Nanobody design against a Haliscomenobacter response regulator

The target is a response regulator transcription factor from Haliscomenobacter: MKILICESEEVLLAAIEFRLRKQGFAVAFCKKKASVEEHVLKEDPDLVLIDLDMGKQSGLEIVRLVQQLQGPKAKTLLLADPDEEEKIVEGFAIGINDFLSKPFKPAELILRVRRILGK

The starting nanobody, numbered sequentially along its chain: QVQLQESGGGLVQAGGSLRLTCALSERFSDSYMVGWFRQPPGKEREFVASLFLEDDRPHYTDSVKGRFTISRDNAENTLYLQMNSLKTEDTAVYYCAAIDIDYLGFSEDLDYWGQGTQVTVSS

Computed backbone of the complex, before any changes:
């Protein structure tokens, strides 16, 4: 199972990568919105984890792009701040599988990833 | 008391090399990463490089990949940053840090920072 992490904040990216690799997932990462298409096509990930704040609130645009590139098999998990409820609701309307509020514990991340992937 | 003490900063010409050292007063649990951050003049502090204590896996910001190497000496409880091919944009105050990645964003009191060492790269 391969996870693509779309996150521009380096410490958060490193922490997420570390914990997912410990669970046996293959991990790739994309730090810029402009690189998302290249990484999705190259990696063909089973799940894309997307920070809403990436590229100045570009996270919903990234969700739409992932769905366009991967079609019905696309699986997405959105990271958001607690005060972004309207954008989270929009994310579900466009088809995200779940969301995770920042800050979060590693166990919360792992639980949601496993549930989305059926593990 | 937890203390992180940086040394090895200074003035160096572009293209040169410098090695930073961070003495750690305590050993941190495996949920920590130890690493280097920098604050360029007039800018926010930014990530440079880290090691996860559980497996010593390094992570680098893109602008330093291939030029900087992070390492540690476990017997001496010391963290290093080898900086090669230095550029004027590497000019910053460099900080050593230990951060509990299981509590990221929940408690800043579990993060430990050194006082910083100045690196100045002249053209």
């Amino acid at each position: 199972m391969k996870i693509l992490i779309c996150e521009s904040e380096e410490v958060l990216l490193a922490a997420i990568e570390f914990r997912l690799r410990k669970q046996g997932f293959a991990v790739a990462f994309c730090k810029k919105k402009a690189s998302v298409e290249e990484h999705v096509l190259k990696e063909d990930p089973d799940l894309v984890l997307i920070d809403l704040d990436m590229g100045k609130q570009s996270g919903l645009e990234i969700v739409r792009l992932v769905q366009q590139l991967q079609g019905p098999k696309a699986k997405t998990l959105l990271l958001a701040d607690p005060d972004e409820e309207e954008k989270i609701v929009e994310g579900f309307a466009i088809g995200i599988n779940d969301f995770l509020s920042k800050p979060f514990k590693p166990a919360e991340l792992i639980l949601r990833v496993r549930r989305i992937l059926g593990k | 008391q937890v203390q992180l003490q940086e040394s090895g900063g200074g003035l160096v010409q572009a293209g040169g090399s410098l090695r930073l050292t961070c003495a750690l007063s305590e050993r941190f649990s495996d949920s920590y990463m130890v690493g280097w951050f920098r604050q360029p003049p007039g800018k926010e502090r930014e990530f440079v490089a880290s090691l996860f204590l559980e497996d010593d896996r390094p992570h680098y910001t893109d602008s330093v990949k291939g030029r900087f190497t992070i390492s540690r000496d476990n017997a001496e409880n010391t963290l290093y940053l080898q900086m090669n091919s230095l550029k004027t944009e590497d000019t910053a105050v460099y900080y050593c840090a230990a951060i509990d990645i299981d509590y990221l964003g929940f408690s800043e009191d579990l993060d430990y920072w050194g006082q910083g060492t100045q690196v100045t790269v002249s053209s």

All structures and binding effects here are computed, not measured, and may be mistaken.

The first mutant is F52I/S107T. Binder F52, in CDR2, rests on A14 and F18 of a target helix, while S107 in CDR3 has no lasting contact. Predicted binding is improved, and this becomes the incumbent, the design that later replacements build on. I52 keeps both partners and T107 stays free. Binder D55, F47 and Y60 gain contacts with target F18, V11 and K31 respectively, though T61 loses its hydrogen bond to target E10. A smaller hydrophobic residue at 52 may let its neighbors settle closer.

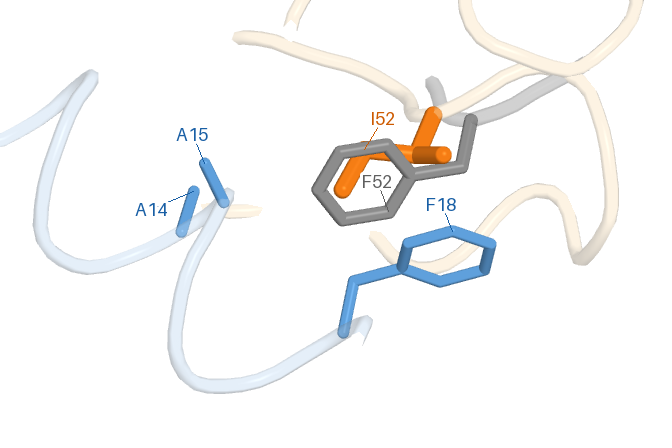
F52I beside target A14, A15 and F18, with the old side chain gray, the new one orange and target residues blue. Throughout, dashed lines are the polar contacts of just the one model drawn; the text follows the consensus of the predictions, so the two can differ.

D102E/Y103W changes CDR3, where D102 forms a salt bridge with target R19 and touches P106, and Y103 lies against target K105. The mutant scores below the incumbent. E102 keeps only the bridge, and W103 adds target P103 and F104, but binder L104 leaves target V11 and L12. The larger pair may shift the loop off that hydrophobic patch.

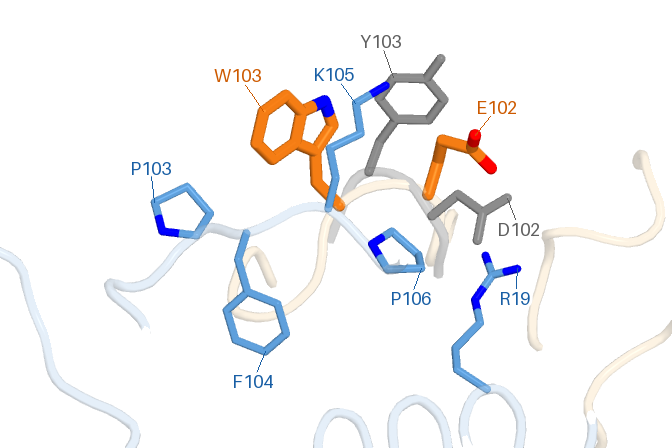
D102E/Y103W with target R19, P103, F104, K105 and P106.

E54F/Y103W again replaces the tyrosine on target K105, along with E54, which touches target F18 and pairs with K22. Computed binding goes down. F54 touches both residues but cannot form a salt bridge. W103 adds target P103, while binder L104 again leaves V11. Either the lost charge or the bulky tryptophan could be responsible.

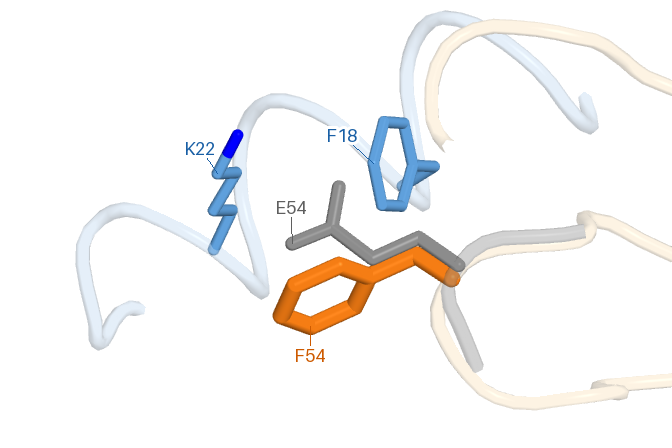
E54F next to target F18 and K22.

In G105S/F106W, the original glycine grazes target P103, and the phenylalanine covers target P103, F104 and K105. The pair is expected to reduce affinity. Neither new residue holds a contact, and binder D102 and Y103 also let go of that target loop. CDR3 may need the flexibility of glycine, the smaller ring, or both.

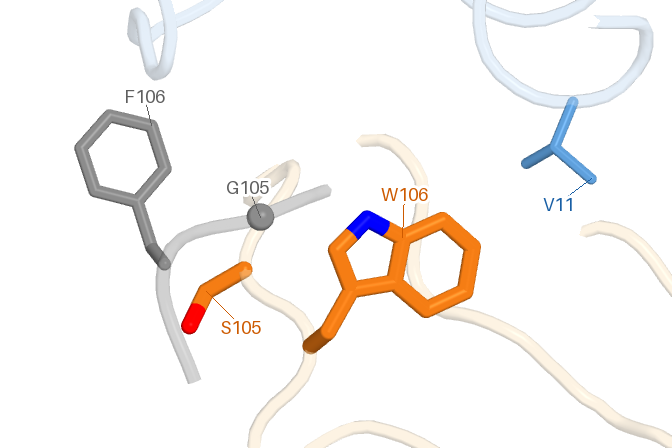
G105S/F106W with target V11, the old binder overlaid on the new pose.

I52T/L104F alters two hydrophobic contacts, I52 on target A14 and F18, and L104 on target V11 and L12. Predicted binding is greatly reduced. The new phenylalanine keeps the leucine's partners, but T52 loses A14, and the contacts that binder F47 and D55 gained earlier disappear. Threonine may be too small and polar for this helix face, although crowding at 104 could also contribute.

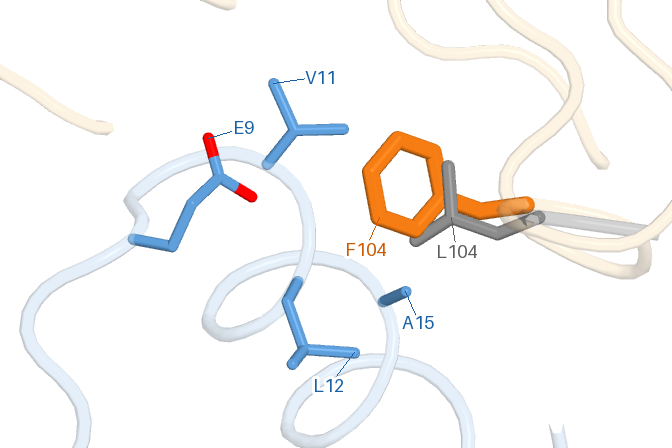
L104F among target E9, V11, L12 and A15.

Next is R57F/I101M. Binder R57 forms a salt bridge with target E17 but lies against the like-charged R21, and I101 touches target A15 and F18. This mutant scores below the incumbent. F57 spreads over E17, F18 and R21, whereas M101 keeps only A15 and binder D102 loses target R19 and P106. The disturbance in CDR3 may outweigh anything the new ring offers.

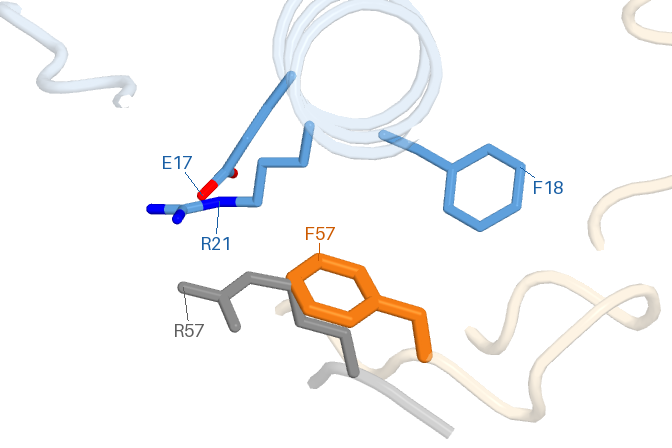
R57F against target E17, F18 and R21.

I52Y/D102I replaces the isoleucine on target A14 and F18 and the aspartate at target R19 and P106. Computed binding goes down sharply. The binder cannot be placed reliably, so there are no contacts to interpret. Tyrosine might crowd the helix, and isoleucine cannot pair with R19, but both explanations are conjecture.

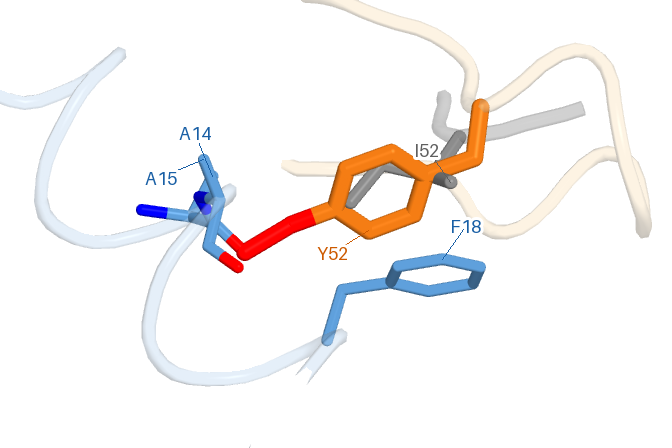
I52Y with target A14, A15 and F18.

E54S/L104E takes the acid from beside target F18 and K22 and puts one where leucine touches target V11 and L12. It scores far below the incumbent. No dependable binding arrangement emerges. Burying a charge against hydrophobic side chains is a plausible cost, as is losing the K22 salt bridge.

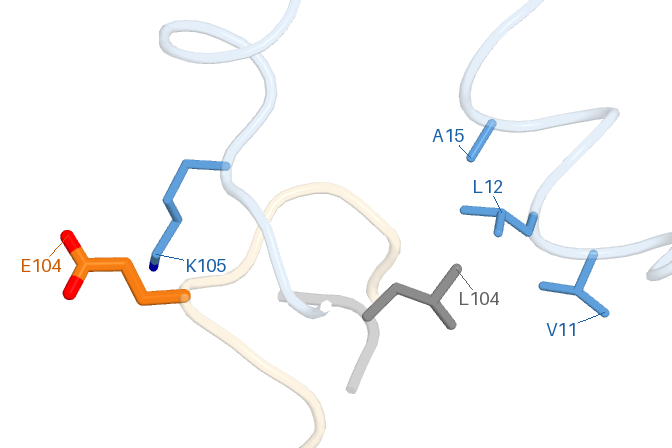
L104E overlaid on the incumbent's pose, with target V11, L12, A15 and K105.

In D55S/I101L, both original residues touch target F18, and I101 also meets A15. The change is expected to reduce affinity substantially. L101 preserves both contacts, but S55 comes away from the target and binder E54 loses its bridge to K22. This suggests that D55 helps position CDR2, though its effect is not isolated.

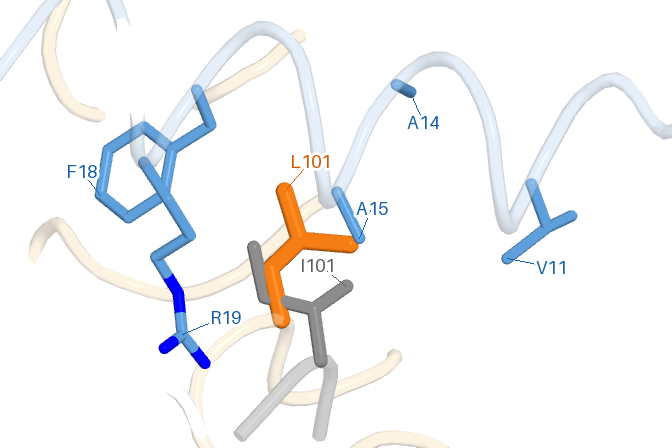
I101L with target V11, A14, A15, F18 and R19.

R57F/D102S replaces the arginine near target E17 and R21 and the aspartate at target R19 and P106. Computed binding goes up, making this the incumbent. F57 lies across E17, F18 and R21, while S102 only brushes the target loop. Binder E54 takes over the bridge to R19, D55 pairs with target K22, and H59 moves its hydrogen bond from target E17 to E10. Relief of repulsion and better charge pairing in CDR2 probably help, but the earlier result with I101M shows that F57 does not guarantee a gain.

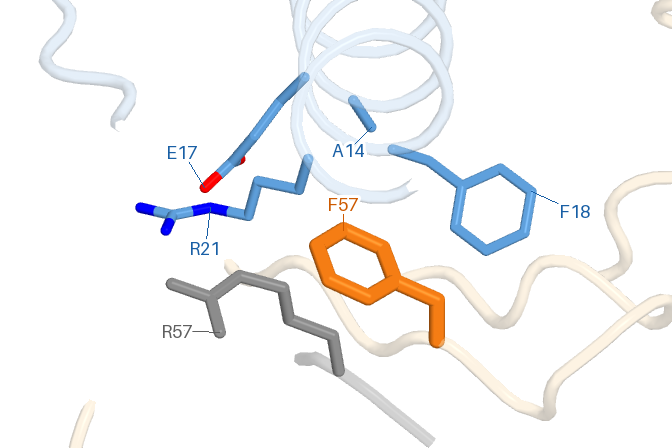
R57F beside target A14, E17, F18 and R21.

I101L/L110P changes I101, now only skimming target A15 and P106, and L110, which has no stable contact. The mutant scores above the incumbent and takes its place. L101 sits against A15, P110 stays off the target, and binder F37 loses target V11. Leucine may fit the adjusted interface better, or proline may stiffen CDR3. Since I101L also appears in a much poorer mutant, it cannot take the credit alone.

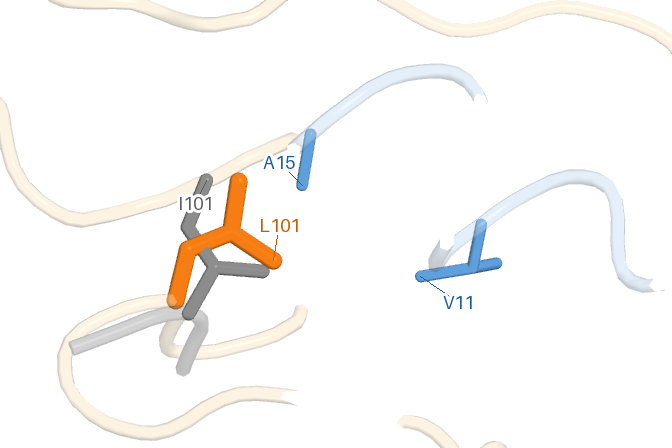
I101L near target V11 and A15.

In L53V/F106Y, binder L53 has no regular partner, and F106 at this stage rests on target P103 alone. Predicted binding is essentially unchanged, so the incumbent stays. V53 remains out of contact and Y106 keeps P103, suggesting that either ring serves against the proline.

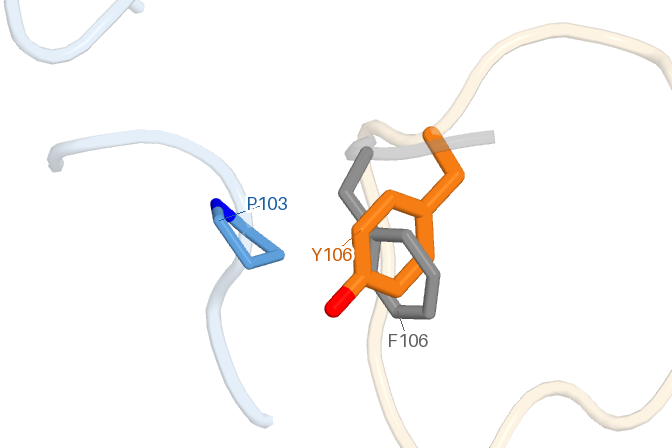
F106Y beside target P103.

V34L/D100N alters a CDR1 residue and a CDR3 residue, neither in sustained contact with the target. It scores about level with the incumbent and is not kept. The new side chains also stay clear of the target, which probably explains the indifference.

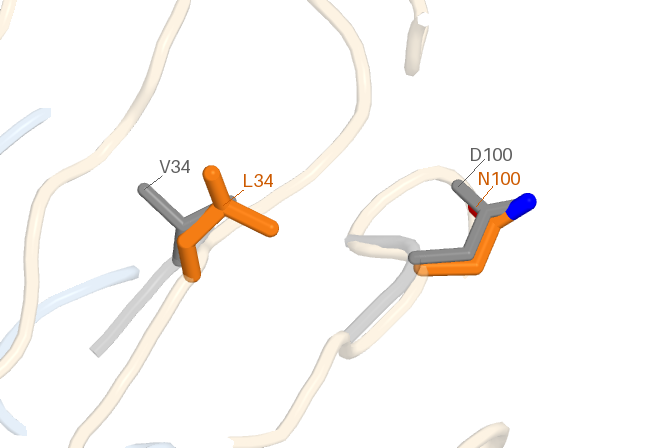
V34L/D100N, with no target residue near enough to draw.

F57L/S102D replaces the ring on target E17, F18 and R21 and the serine that brushes target F104, K105 and P106. Predicted binding is strongly reduced. L57 hardly reaches E17 and R21. D102 recovers its bridge to target R19, but binder E54 loses that partner and D55 loses K22. The broad ring and the CDR2 salt bridges together appear to be worth more than the restored CDR3 bridge.

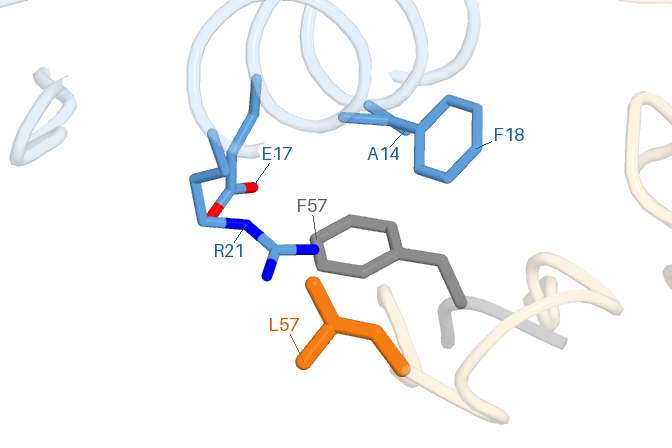
F57L with target A14, E17, F18 and R21.

E54S/L104H follows. In the incumbent, E54 touches target F18 and pairs with R19 and K22, while L104 nestles among target A15, F104 and P106, with a backbone hydrogen bond to F104. Computed binding goes down steeply. As with E54S/L104E, the modelled placement is uncertain. Both mutants remove the acid and make 104 more polar, so those possible costs cannot be separated.

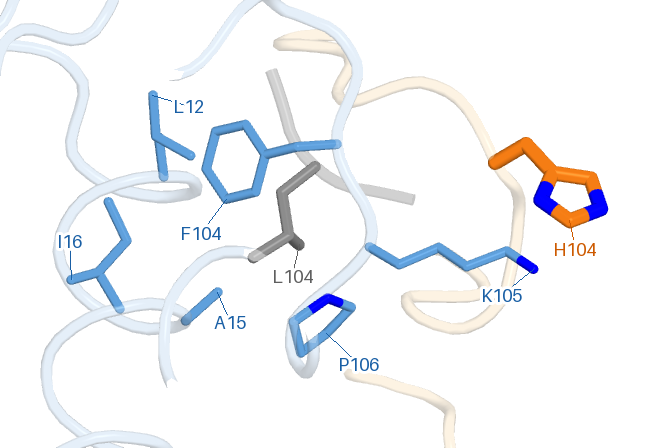
L104H overlaid on the incumbent's pose, with target L12, A15, I16, F104, K105 and P106.

S102T/Y103N changes the serine at the edge of the target loop and the tyrosine lying on target K105. Affinity is expected to stay about the same, and the incumbent is retained. T102 makes similarly faint contact, and N103 forms a hydrogen bond with K105, which may compensate for the missing ring.

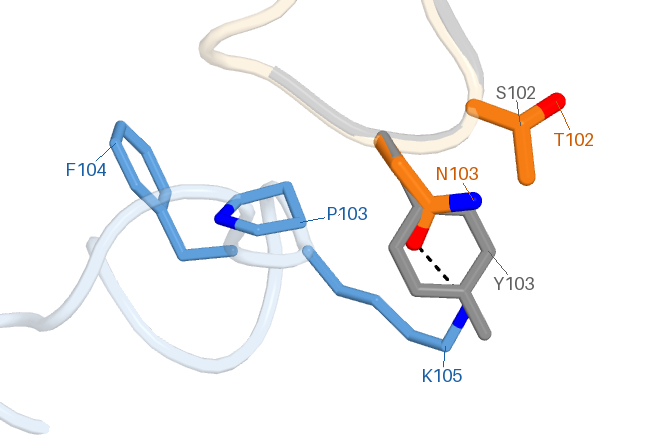
S102T/Y103N by target P103, F104 and K105.

E54W/H59R replaces the glutamate at target F18, R19 and K22 and the histidine that hydrogen-bonds to target E10 and touches L13 and A14. The mutant scores far below the incumbent. R59 gains salt bridges to E10 and E17 but approaches the positive target K31. W54 touches F18 and K22 without pairing any charge, binder D55 loses its bridge, and F57 slips off E17 and F18. The new bridges apparently cannot offset this wider disruption of CDR2.

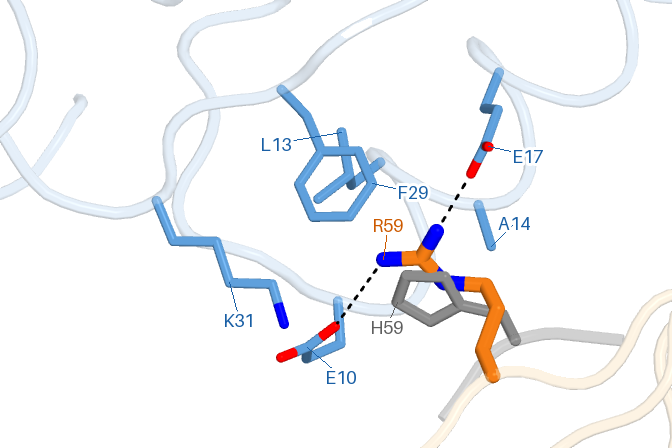
H59R among target E10, L13, A14, E17, F29 and K31.

The best design carries F52I/R57F/I101L/D102S/S107T/L110P, and its predicted binding is greatly improved over the start: QVQLQESGGGLVQAGGSLRLTCALSERFSDSYMVGWFRQPPGKEREFVASLILEDDFPHYTDSVKGRFTISRDNAENTLYLQMNSLKTEDTAVYYCAAIDLSYLGFTEDPDYWGQGTQVTVSS

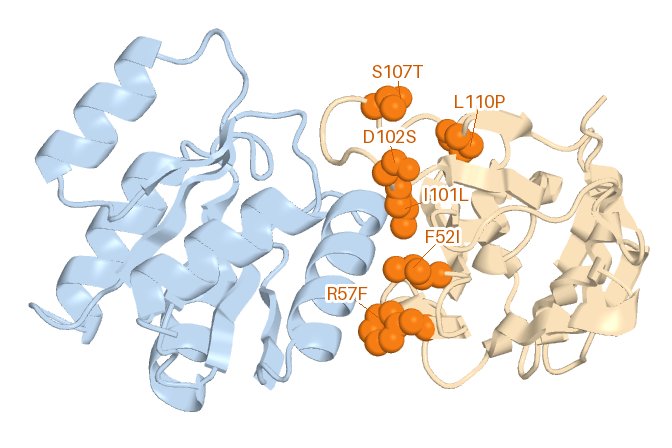
The final complex, with the target pale blue, the binder pale orange and side chains that differ from the start as orange spheres.

The predictions favor a binder that covers the hydrophobic face of the target helix, at V11, A14, A15 and F18, and matches the charges around it. In CDR2, that means isoleucine at 52, acids at 54 and 55 facing target R19 and K22, phenylalanine at 57 when paired with a small neutral residue at 102, and histidine at 59 beside target E10. Framework F47, T61 and D62 extend the modelled interface over target V11, E10 and K31, though they are never varied.

In CDR3, the predictions favor leucines at 101 and 104 against target A15, with 104 also meeting the target loop, glycine at 105, and phenylalanine or tyrosine at 106 on target P103. Binder position 103 can meet target K105 through a ring or a hydrogen bond. Because every mutant is a pair, these single-position preferences remain inferences. The combinations to avoid, as computed, are those that remove an acid at 54 or 55, put threonine or tyrosine at 52, make 104 polar or aromatic, or bring tryptophan to 103 or 106.